Editing a nanobody against a bacterial EVE domain protein

The nanobody in this design covers a patch of a bacterial EVE domain-containing protein made up of a helix, a strand and neighboring loops. The patch offers acidic side chains, aromatic rings and exposed backbone that can form hydrogen bonds.

Target sequence: MAYFLAKTDPETYAIEQLEQEQRTTWDGVRNAQAVRFIQTMKPGDTMLIYHSMGGAALVGEARVISEPRPDEHDSKSWVVDVEFVRRFATPVTLREIKETHLFDDWSLIRQSRLSTMSVPEKFVEWLRAKHILEVR

Starting nanobody: EVQLVESGGGLVQPGGSLRLSCAASGGTSGFRSMGWFRQAPGKEREFVAAIRWSDGYTAYADSVKGRFTISADNSKNTAYLQMNSLKPEDTAVYYCAKVGIVEPTDWGQGTLVTVSS

The two are predicted to dock like this:
Amino acid sequence: MAYFLAKTDPETYAIEQLEQEQRTTWDGVRNAQAVRFIQTMKPGDTMLIYHSMGGAALVGEARVISEPRPDEHDSKSWVVDVEFVRRFATPVTLREIKETHLFDDWSLIRQSRLSTMSVPEKFVEWLRAKHILEVR
Amino acid sequence: EVQLVESGGGLVQPGGSLRLSCAASGGTSGFRSMGWFRQAPGKEREFVAAIRWSDGYTAYADSVKGRFTISADNSKNTAYLQMNSLKPEDTAVYYCAKVGIVEPTDWGQGTLVTVSS
């Protein structure tokens, strides 16, 4: 099971909308690097949802429920289906993550425009230690 | 692919109103949301408003809340932006876009709105 981070602008699609829908096709990824991350996803993988505007923070968790596939409505994009798992009671802000200095080499810190990326195992463990993610 | 055509831009005095339209045609299957964005000279393109087809959920940038209203006519695949109480800082090229979850995927050509005395 792999962990990914996926960004959205809460003004156009927020975690609350994912919660209301429960399942959706995660679309609108056009950056080639981000698309390559989509292409590596498998059913059962975790997608951490990050709001990029206004408060830059991890806000919840979704599960990948399909194989990745080309977007039939956007030739530059690939999609996966996801289901809502939960909202975090307290968002984990980008500021808090940066202040640890533990993740300075991670794409979240180094590539502010990349919308989809893998999550380092040490970050997953950090979230577990904070009781944000469940211990498996 | 979807084609998006904006209309309704023009010159208006401060305090005035305009109504923009965005008609979508072509591949409308899988069309989640339509949004309005604007770009003033020398600035980055910024979000203005969006509406979701399935349930009419709307979102607005703080700078336009209470002054702008987005609406949709699903039977015509058209979204509208009613702009009231216009200010000189609303001057920009306004773009309609098909909005996916992560980012906009298709853009119209833009319509110019100028607010000046």
């Amino acid at each position: 099971m792999a962990y990914f981070l996926a960004k959205t602008d809460p003004e156009t699609y927020a975690i609350e909308q994912l919660e209301q829908e429960q399942r959706t096709t995660w679309d609108g990824v056009r950056n080639a690097q981000a698309v390559r991350f989509i292409q590596t996803m498998k059913p059962g993988d975790t997608m951490l949802i990050y709001h990029s505007m206004g408060g830059a923070a991890l806000v919840g968790e979704a599960r990948v429920i399909s194989e990745p596939r080309p977007d039939e409505h956007d030739s530059k994009s690939w999609v996966v289906d996801v289901e809502f798992v939960r909202r975090f009671a307290t968002p984990v802000t980008l500021r808090e993550i940066k202040e640890t200095h533990l993740f300075d080499d991670w794409s979240l810190i180094r590539q502010s425009r990349l919308s989809t990326m893998s999550v380092p195992e040490k970050f997953v463990e950090w979230l577990r230690a904070k009781h944000i993610l469940e211990v498996r | 692919e979807v084609q998006l055509v904006e209309s309704g831009g023009g010159l208006v005095q401060p305090g005035g109103s305009l109504r923009l339209s965005c008609a979508a045609s072509g591949g409308t299957s899988g069309f989640r949301s339509m949004g309005w964005f604007r770009q003033a000279p020398g600035k980055e393109r910024e979000f203005v408003a969006a509406i979701r087809w399935s349930d009419g959920y709307t979102a607005y940038a703080d700078s336009v809340k209470g002054r702008f209203t987005i609406s949709a006519d699903n039977s015509k695949n058209t979204a509208y932006l009613q702009m009231n109480s216009l200010k000189p800082e609303d001057t920009a090229v306004y773009y309609c876009a098909k909005v996916g979850i992560v980012e906009p995927t298709d853009w119209g050509q833009g319509t110019l709105v100028t607010v000046s005395s």

Residues are numbered sequentially along each chain, without an antibody numbering scheme. At the start, the binder's CDR3 loop lies along target residues W26 to R30. The binder's R32, in CDR1, pairs with target E21 and D27, while CDR2 meets the helix at target Q17 and E21.

All structures here are predicted, and every change in binding is computed from them rather than measured. Each round edits the best design so far, called the parent.

Round 1. Three CDR3 edits come together: V to F at position 99, I to D at position 101 and T to F at position 105. The variant is predicted to be a far weaker binder than the parent. The original residues touch target T12, Y13 and W26, and G28, R30 and D74, respectively, but the variant cannot be placed reliably. Putting a charge against aromatic rings may be costly, as may the added bulk, though the three effects cannot be separated. The parent stays.

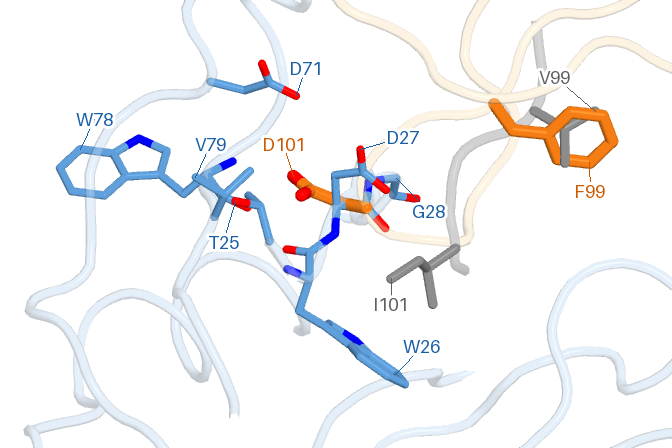
I to D at position 101 and V to F at position 99, overlaid on the parent's pose near target W26 and D27, with old side chains gray, new ones orange and target residues blue. Dashes in these pictures mark polar contacts in a single prediction; the text follows the consensus of the predictions, so the two can differ.

Round 2. After S to E at position 29, in CDR1, predicted binding is essentially unaffected. Both residues hydrogen bond to target H73 through their backbone, which may be why the longer, charged side chain matters little. Binder E103 also gains a backbone hydrogen bond with target G28, to no clear benefit. The edit is not kept.

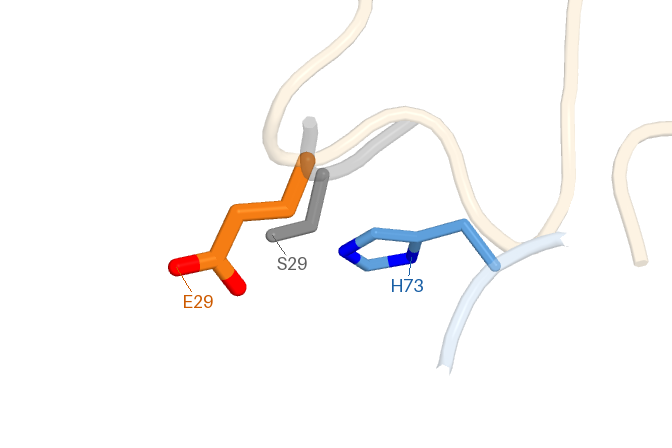
S to E at position 29, beside target H73.

Round 3. With D to N at position 55, in CDR2, the binder is expected to bind about as tightly as before. Either residue only grazes target Q20, so removing the negative charge seems to have little to act on. The parent keeps D55.

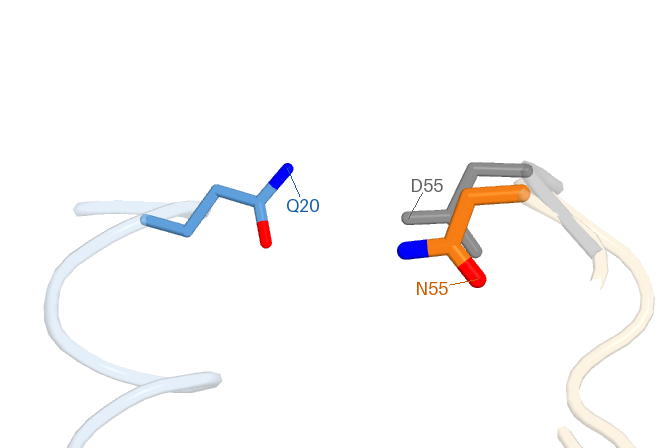
D to N at position 55, beside target Q20.

Round 4. According to the model, S to A at position 29 likely enhances binding. The backbone hydrogen bond to target H73 fades to a glancing contact, while binder E103 gains a backbone hydrogen bond with target G28 and binder D106 forms a salt bridge with target R30. The benefit may therefore be indirect, through how CDR3 settles, although the E103 bond also appears in round 2 without helping. This variant becomes the parent.

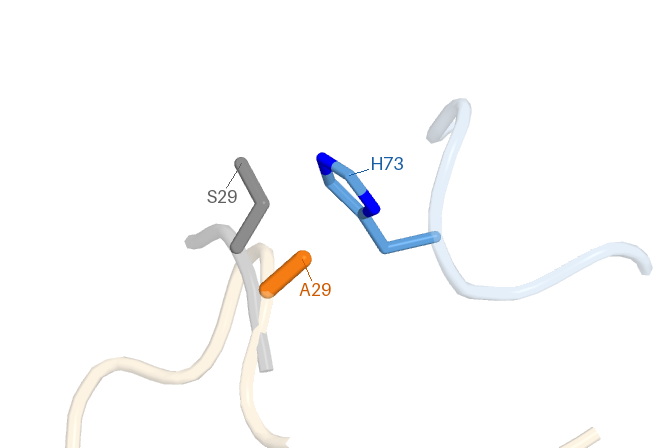
S to A at position 29, beside target H73.

Round 5. The edit I to E at position 101 gives a much weaker binder in the prediction. The isoleucine rests against target Y13 and W26 while its backbone bonds to target D27; with glutamate, no dependable bound arrangement emerges. A carboxylate probably pays heavily for shedding water beside aromatic rings and another acid, which may also bear on round 1. I101 stays.

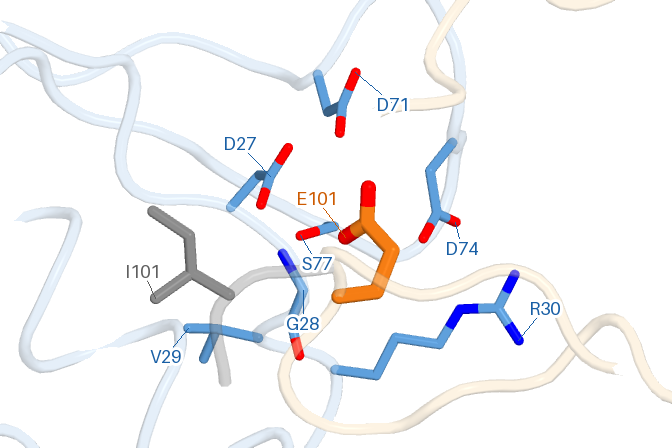
I to E at position 101, overlaid on the parent's pose near target D27, G28, V29 and R30.

Round 6. This round combines M to T at position 34, Y to F at position 57 and T to S at position 105, and predicted binding improves. Position 34, in CDR1, makes no lasting target contact either way. In CDR2, F57 lies against target Q17 as the tyrosine did. The smaller S105 still touches target R30, but gives up a backbone hydrogen bond to it and the contact with target G28. Nearby, binder V102 gains packing on target G28 and binder E103 on target R30, while binder D106 loses its salt bridge. No single edit can take the credit, and all three carry forward.

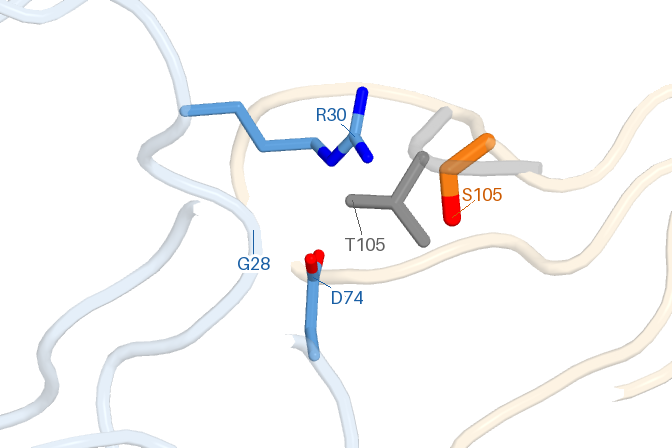
T to S at position 105, with target G28, R30 and D74.

Round 7. With G to P at position 100, in CDR3, the binder is expected to bind more tightly. Glycine hardly reaches target D27, whereas proline sits against both D27 and G28. Proline also restricts the backbone, so it may hold the loop in a shape that suits this surface. Those gains apparently outweigh a lost hydrogen bond from binder E103 to the backbone of target R30. P100 joins the parent.

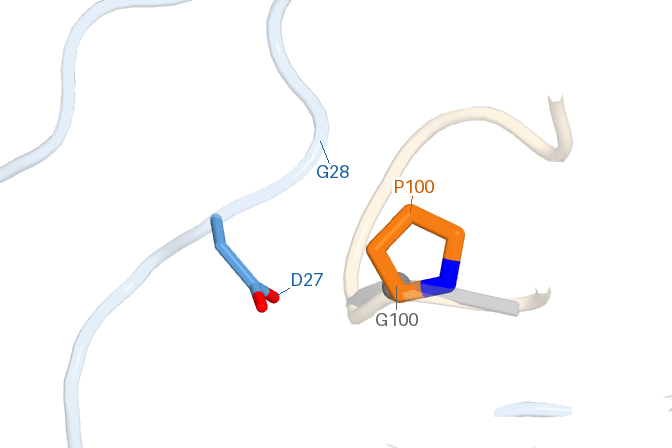
G to P at position 100, with target D27 and G28.

Round 8. The model suggests that E to T at position 103, in CDR3, has little effect on binding. Threonine preserves the backbone pairing with target G28 and the contact with target R30, and adds a hydrogen bond to the G28 backbone. The negative charge thus seems dispensable when a polar replacement keeps those contacts. The parent retains E103.

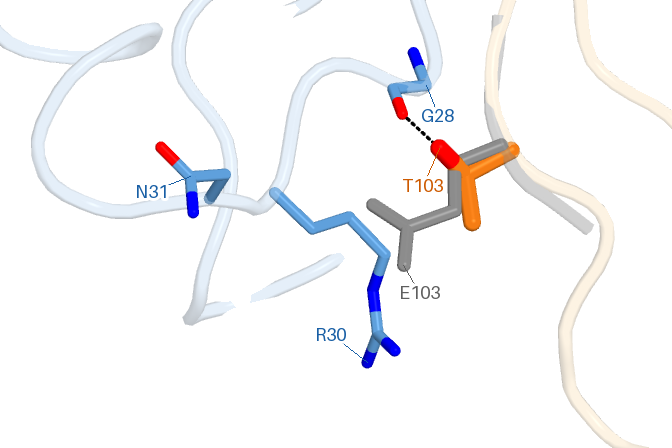
E to T at position 103, with target G28, R30 and N31.

Round 9. As a variant of the parent, E to L at position 103 is predicted to be a far weaker binder. Leucine leaves target G28 and R30 for target D9 and T12. Binder S105 also loses touch with R30, while binder I101 gains a backbone hydrogen bond to target T8. The hydrophobic side chain appears to draw the loop into another arrangement, sacrificing the backbone pairing that glutamate and threonine both support. The edit is dropped.

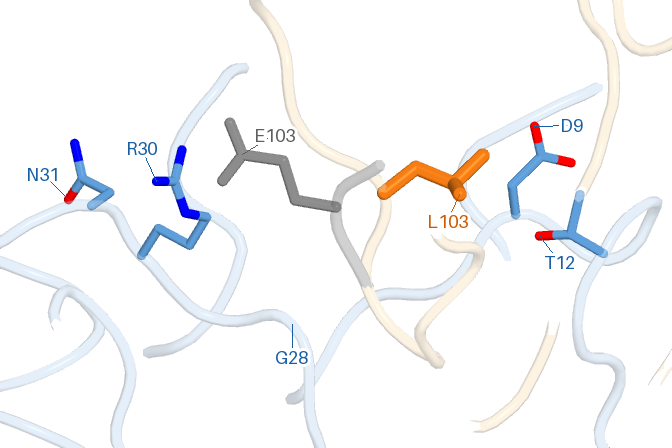
E to L at position 103, with target D9, T12, G28 and R30.

Round 10. On changing V to M at position 102, in CDR3, modelled binding suffers. Methionine keeps valine's contacts with target W26, G28 and V29 and its backbone bond to D27, and adds packing against target K7, D27 and S115. The contacts alone do not explain the loss, though a long, flexible side chain may cost more to hold in place than compact valine. V102 stays.

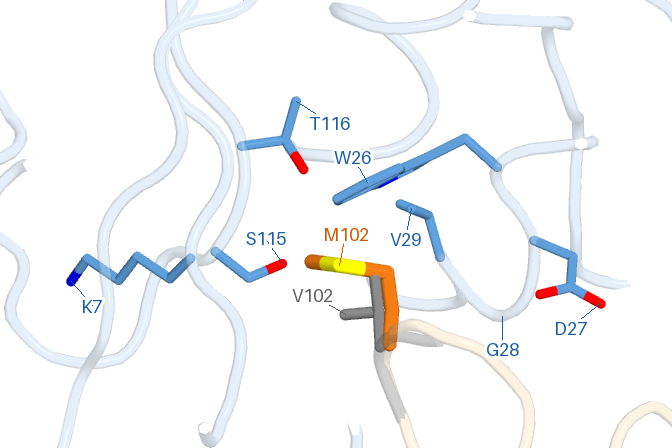
V to M at position 102, with target K7, W26 to V29 and S115.

Round 11. With A to P at position 29, R to H at position 32 and V to R at position 99, the binder is expected to bind much less tightly. In the parent, A29 brushes target H73, V99 rests on target T12, and R32 forms salt bridges with target E21 and D27 plus hydrogen bonds to T24 and the T25 backbone. The variant's placement is too uncertain to assign contacts. Shorter, mostly neutral histidine is unlikely to replace that network, but either of the other edits could contribute. None is kept.

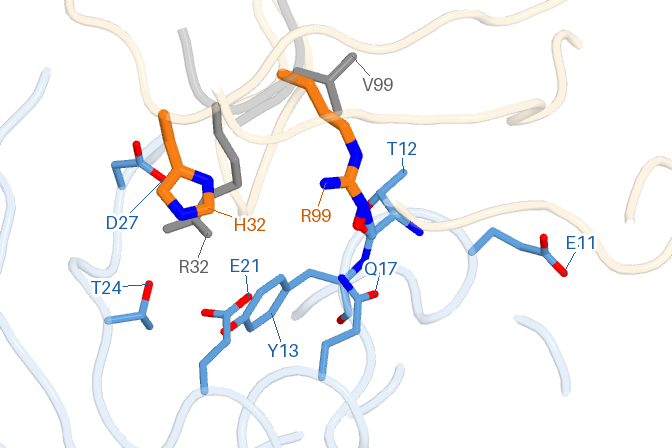
R to H at position 32 and V to R at position 99, with target T12, E21, T24 and D27.

Round 12. From what the model says, K to S at position 98, at the base of CDR3, likely leaves binding about the same. Lysine hydrogen bonds to the backbone of target H73, while serine finds no steady partner. Binder E103 also stops packing against target R30. Both contacts seem expendable here, but the edit brings no gain and the parent stands.

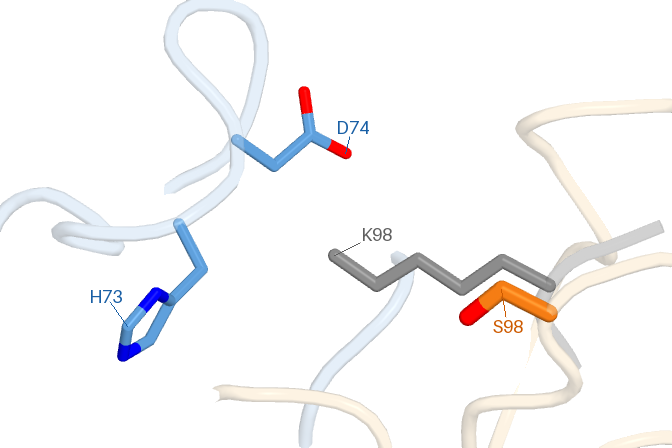
K to S at position 98, with target H73 and D74.

Round 13. The edit S to E at position 105 makes a weaker binder in the computation. Glutamate still touches target R30 and adds a salt bridge to it, but also brings its charge close to target D74. Meanwhile, binder K98 loses its bond to target H73, and binder E103 its packing on R30. Since round 12 tolerates those two losses, repulsion from D74 is the likelier cause. S105 stays.

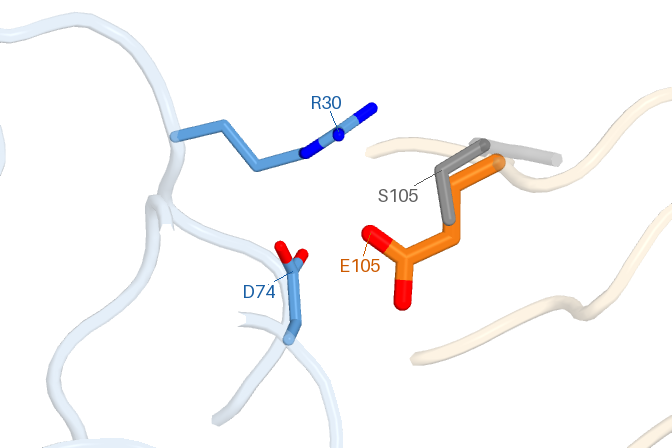
S to E at position 105, with target R30 and D74.

Round 14. After R to V at position 32, predicted binding suffers greatly. Valine makes no stable target contact, so the salt bridges to target E21 and D27 and the hydrogen bonds to T24 and T25 all disappear. Binder D55 also ends up near the like charge of E21, and a new backbone bond from binder I101 to target T8 apparently cannot compensate. The parent keeps R32.

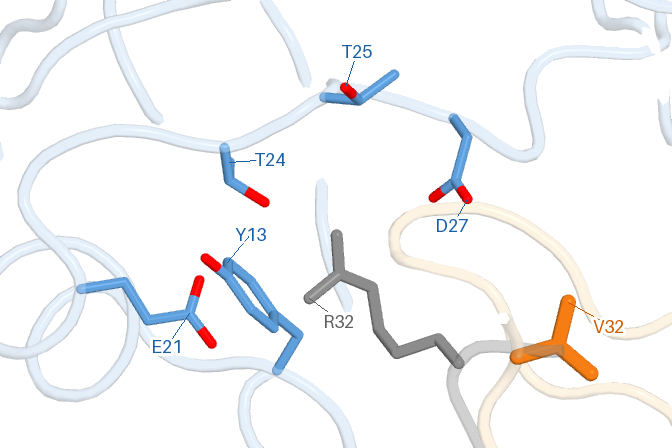
R to V at position 32, with target E21, T24, T25 and D27.

Round 15. With R to L at position 32, the binder is expected to bind far less tightly. Leucine is longer than valine but likewise replaces none of arginine's contacts, and the only gain is binder T28 touching target H73. Together, the two rounds suggest that this site needs arginine's reach, charge and hydrogen bond donors. The edit is discarded.

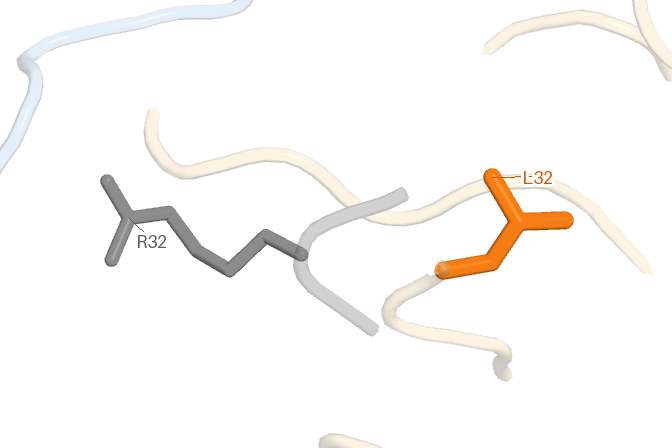
R to L at position 32, with the parent overlaid on the variant's pose.

Round 16. The model indicates that I to H at position 101 makes little difference to binding. Histidine keeps the packing on target Y13 and W26 and the backbone pairing with D27, and adds hydrogen bonds to target T8, T24, T25 and D27. However, binder R32 loses its links to those last three residues and picks up target Q17. Histidine seems to take over arginine's partners with no net gain, and I101 remains.

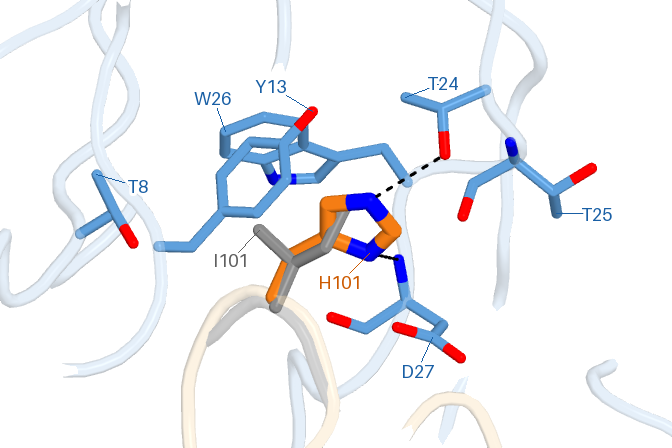
I to H at position 101, with target T8, Y13 and T24 to D27.

Round 17. As a variant of the parent, F to H at position 57 is predicted to be about an equally effective binder. Phenylalanine lies against target Q17, whereas histidine has no persistent contact, suggesting that this packing contributes little. The parent keeps F57.

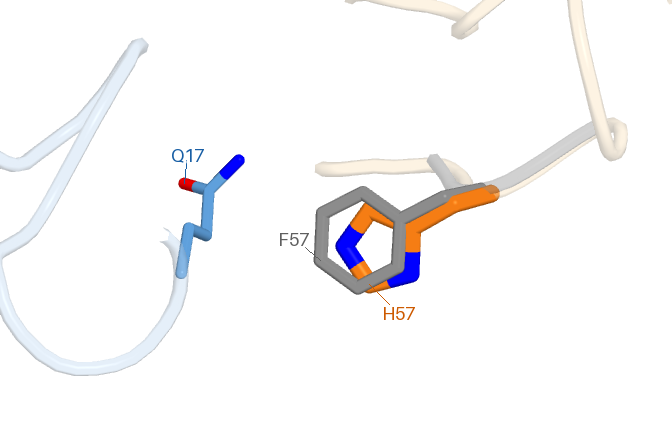
F to H at position 57, beside target Q17.

The best design is the one from round 7, predicted to bind far better than the starting nanobody, with a confidently modelled interface. It carries S to A at position 29, M to T at position 34, Y to F at position 57, G to P at position 100 and T to S at position 105.

Final nanobody: EVQLVESGGGLVQPGGSLRLSCAASGGTAGFRSTGWFRQAPGKEREFVAAIRWSDGFTAYADSVKGRFTISADNSKNTAYLQMNSLKPEDTAVYYCAKVPIVEPSDWGQGTLVTVSS

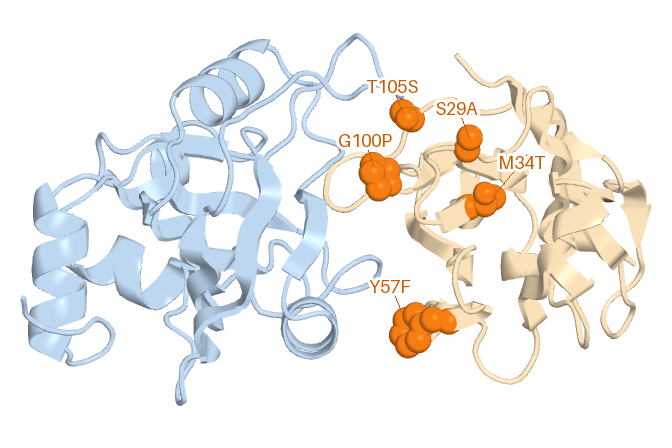
The final complex, with the target pale blue, the binder pale orange and side chains that differ from the start as orange spheres.

The predictions favor an interface carried by the binder's R32 and the CDR3 stretch from 100 to 103. Position 32 wants a long, positive side chain that reaches target E21 and D27. In CDR3, they favor proline at 100, an uncharged residue at 101 that can lie against target Y13 and W26, compact valine at 102, and a polar residue such as glutamate or threonine at 103. This combination keeps the loop's backbone paired with target D27 and G28.

Around that core, the predictions favor alanine at binder position 29 and accommodate a small, neutral residue at 105, while positions 55, 57 and 98 tolerate the replacements tried. They argue against aliphatic residues at 32, an acid at 101, methionine at 102 and leucine at 103. They also disfavor glutamate at 105, where a salt bridge to target R30 comes with a like charge close by at target D74.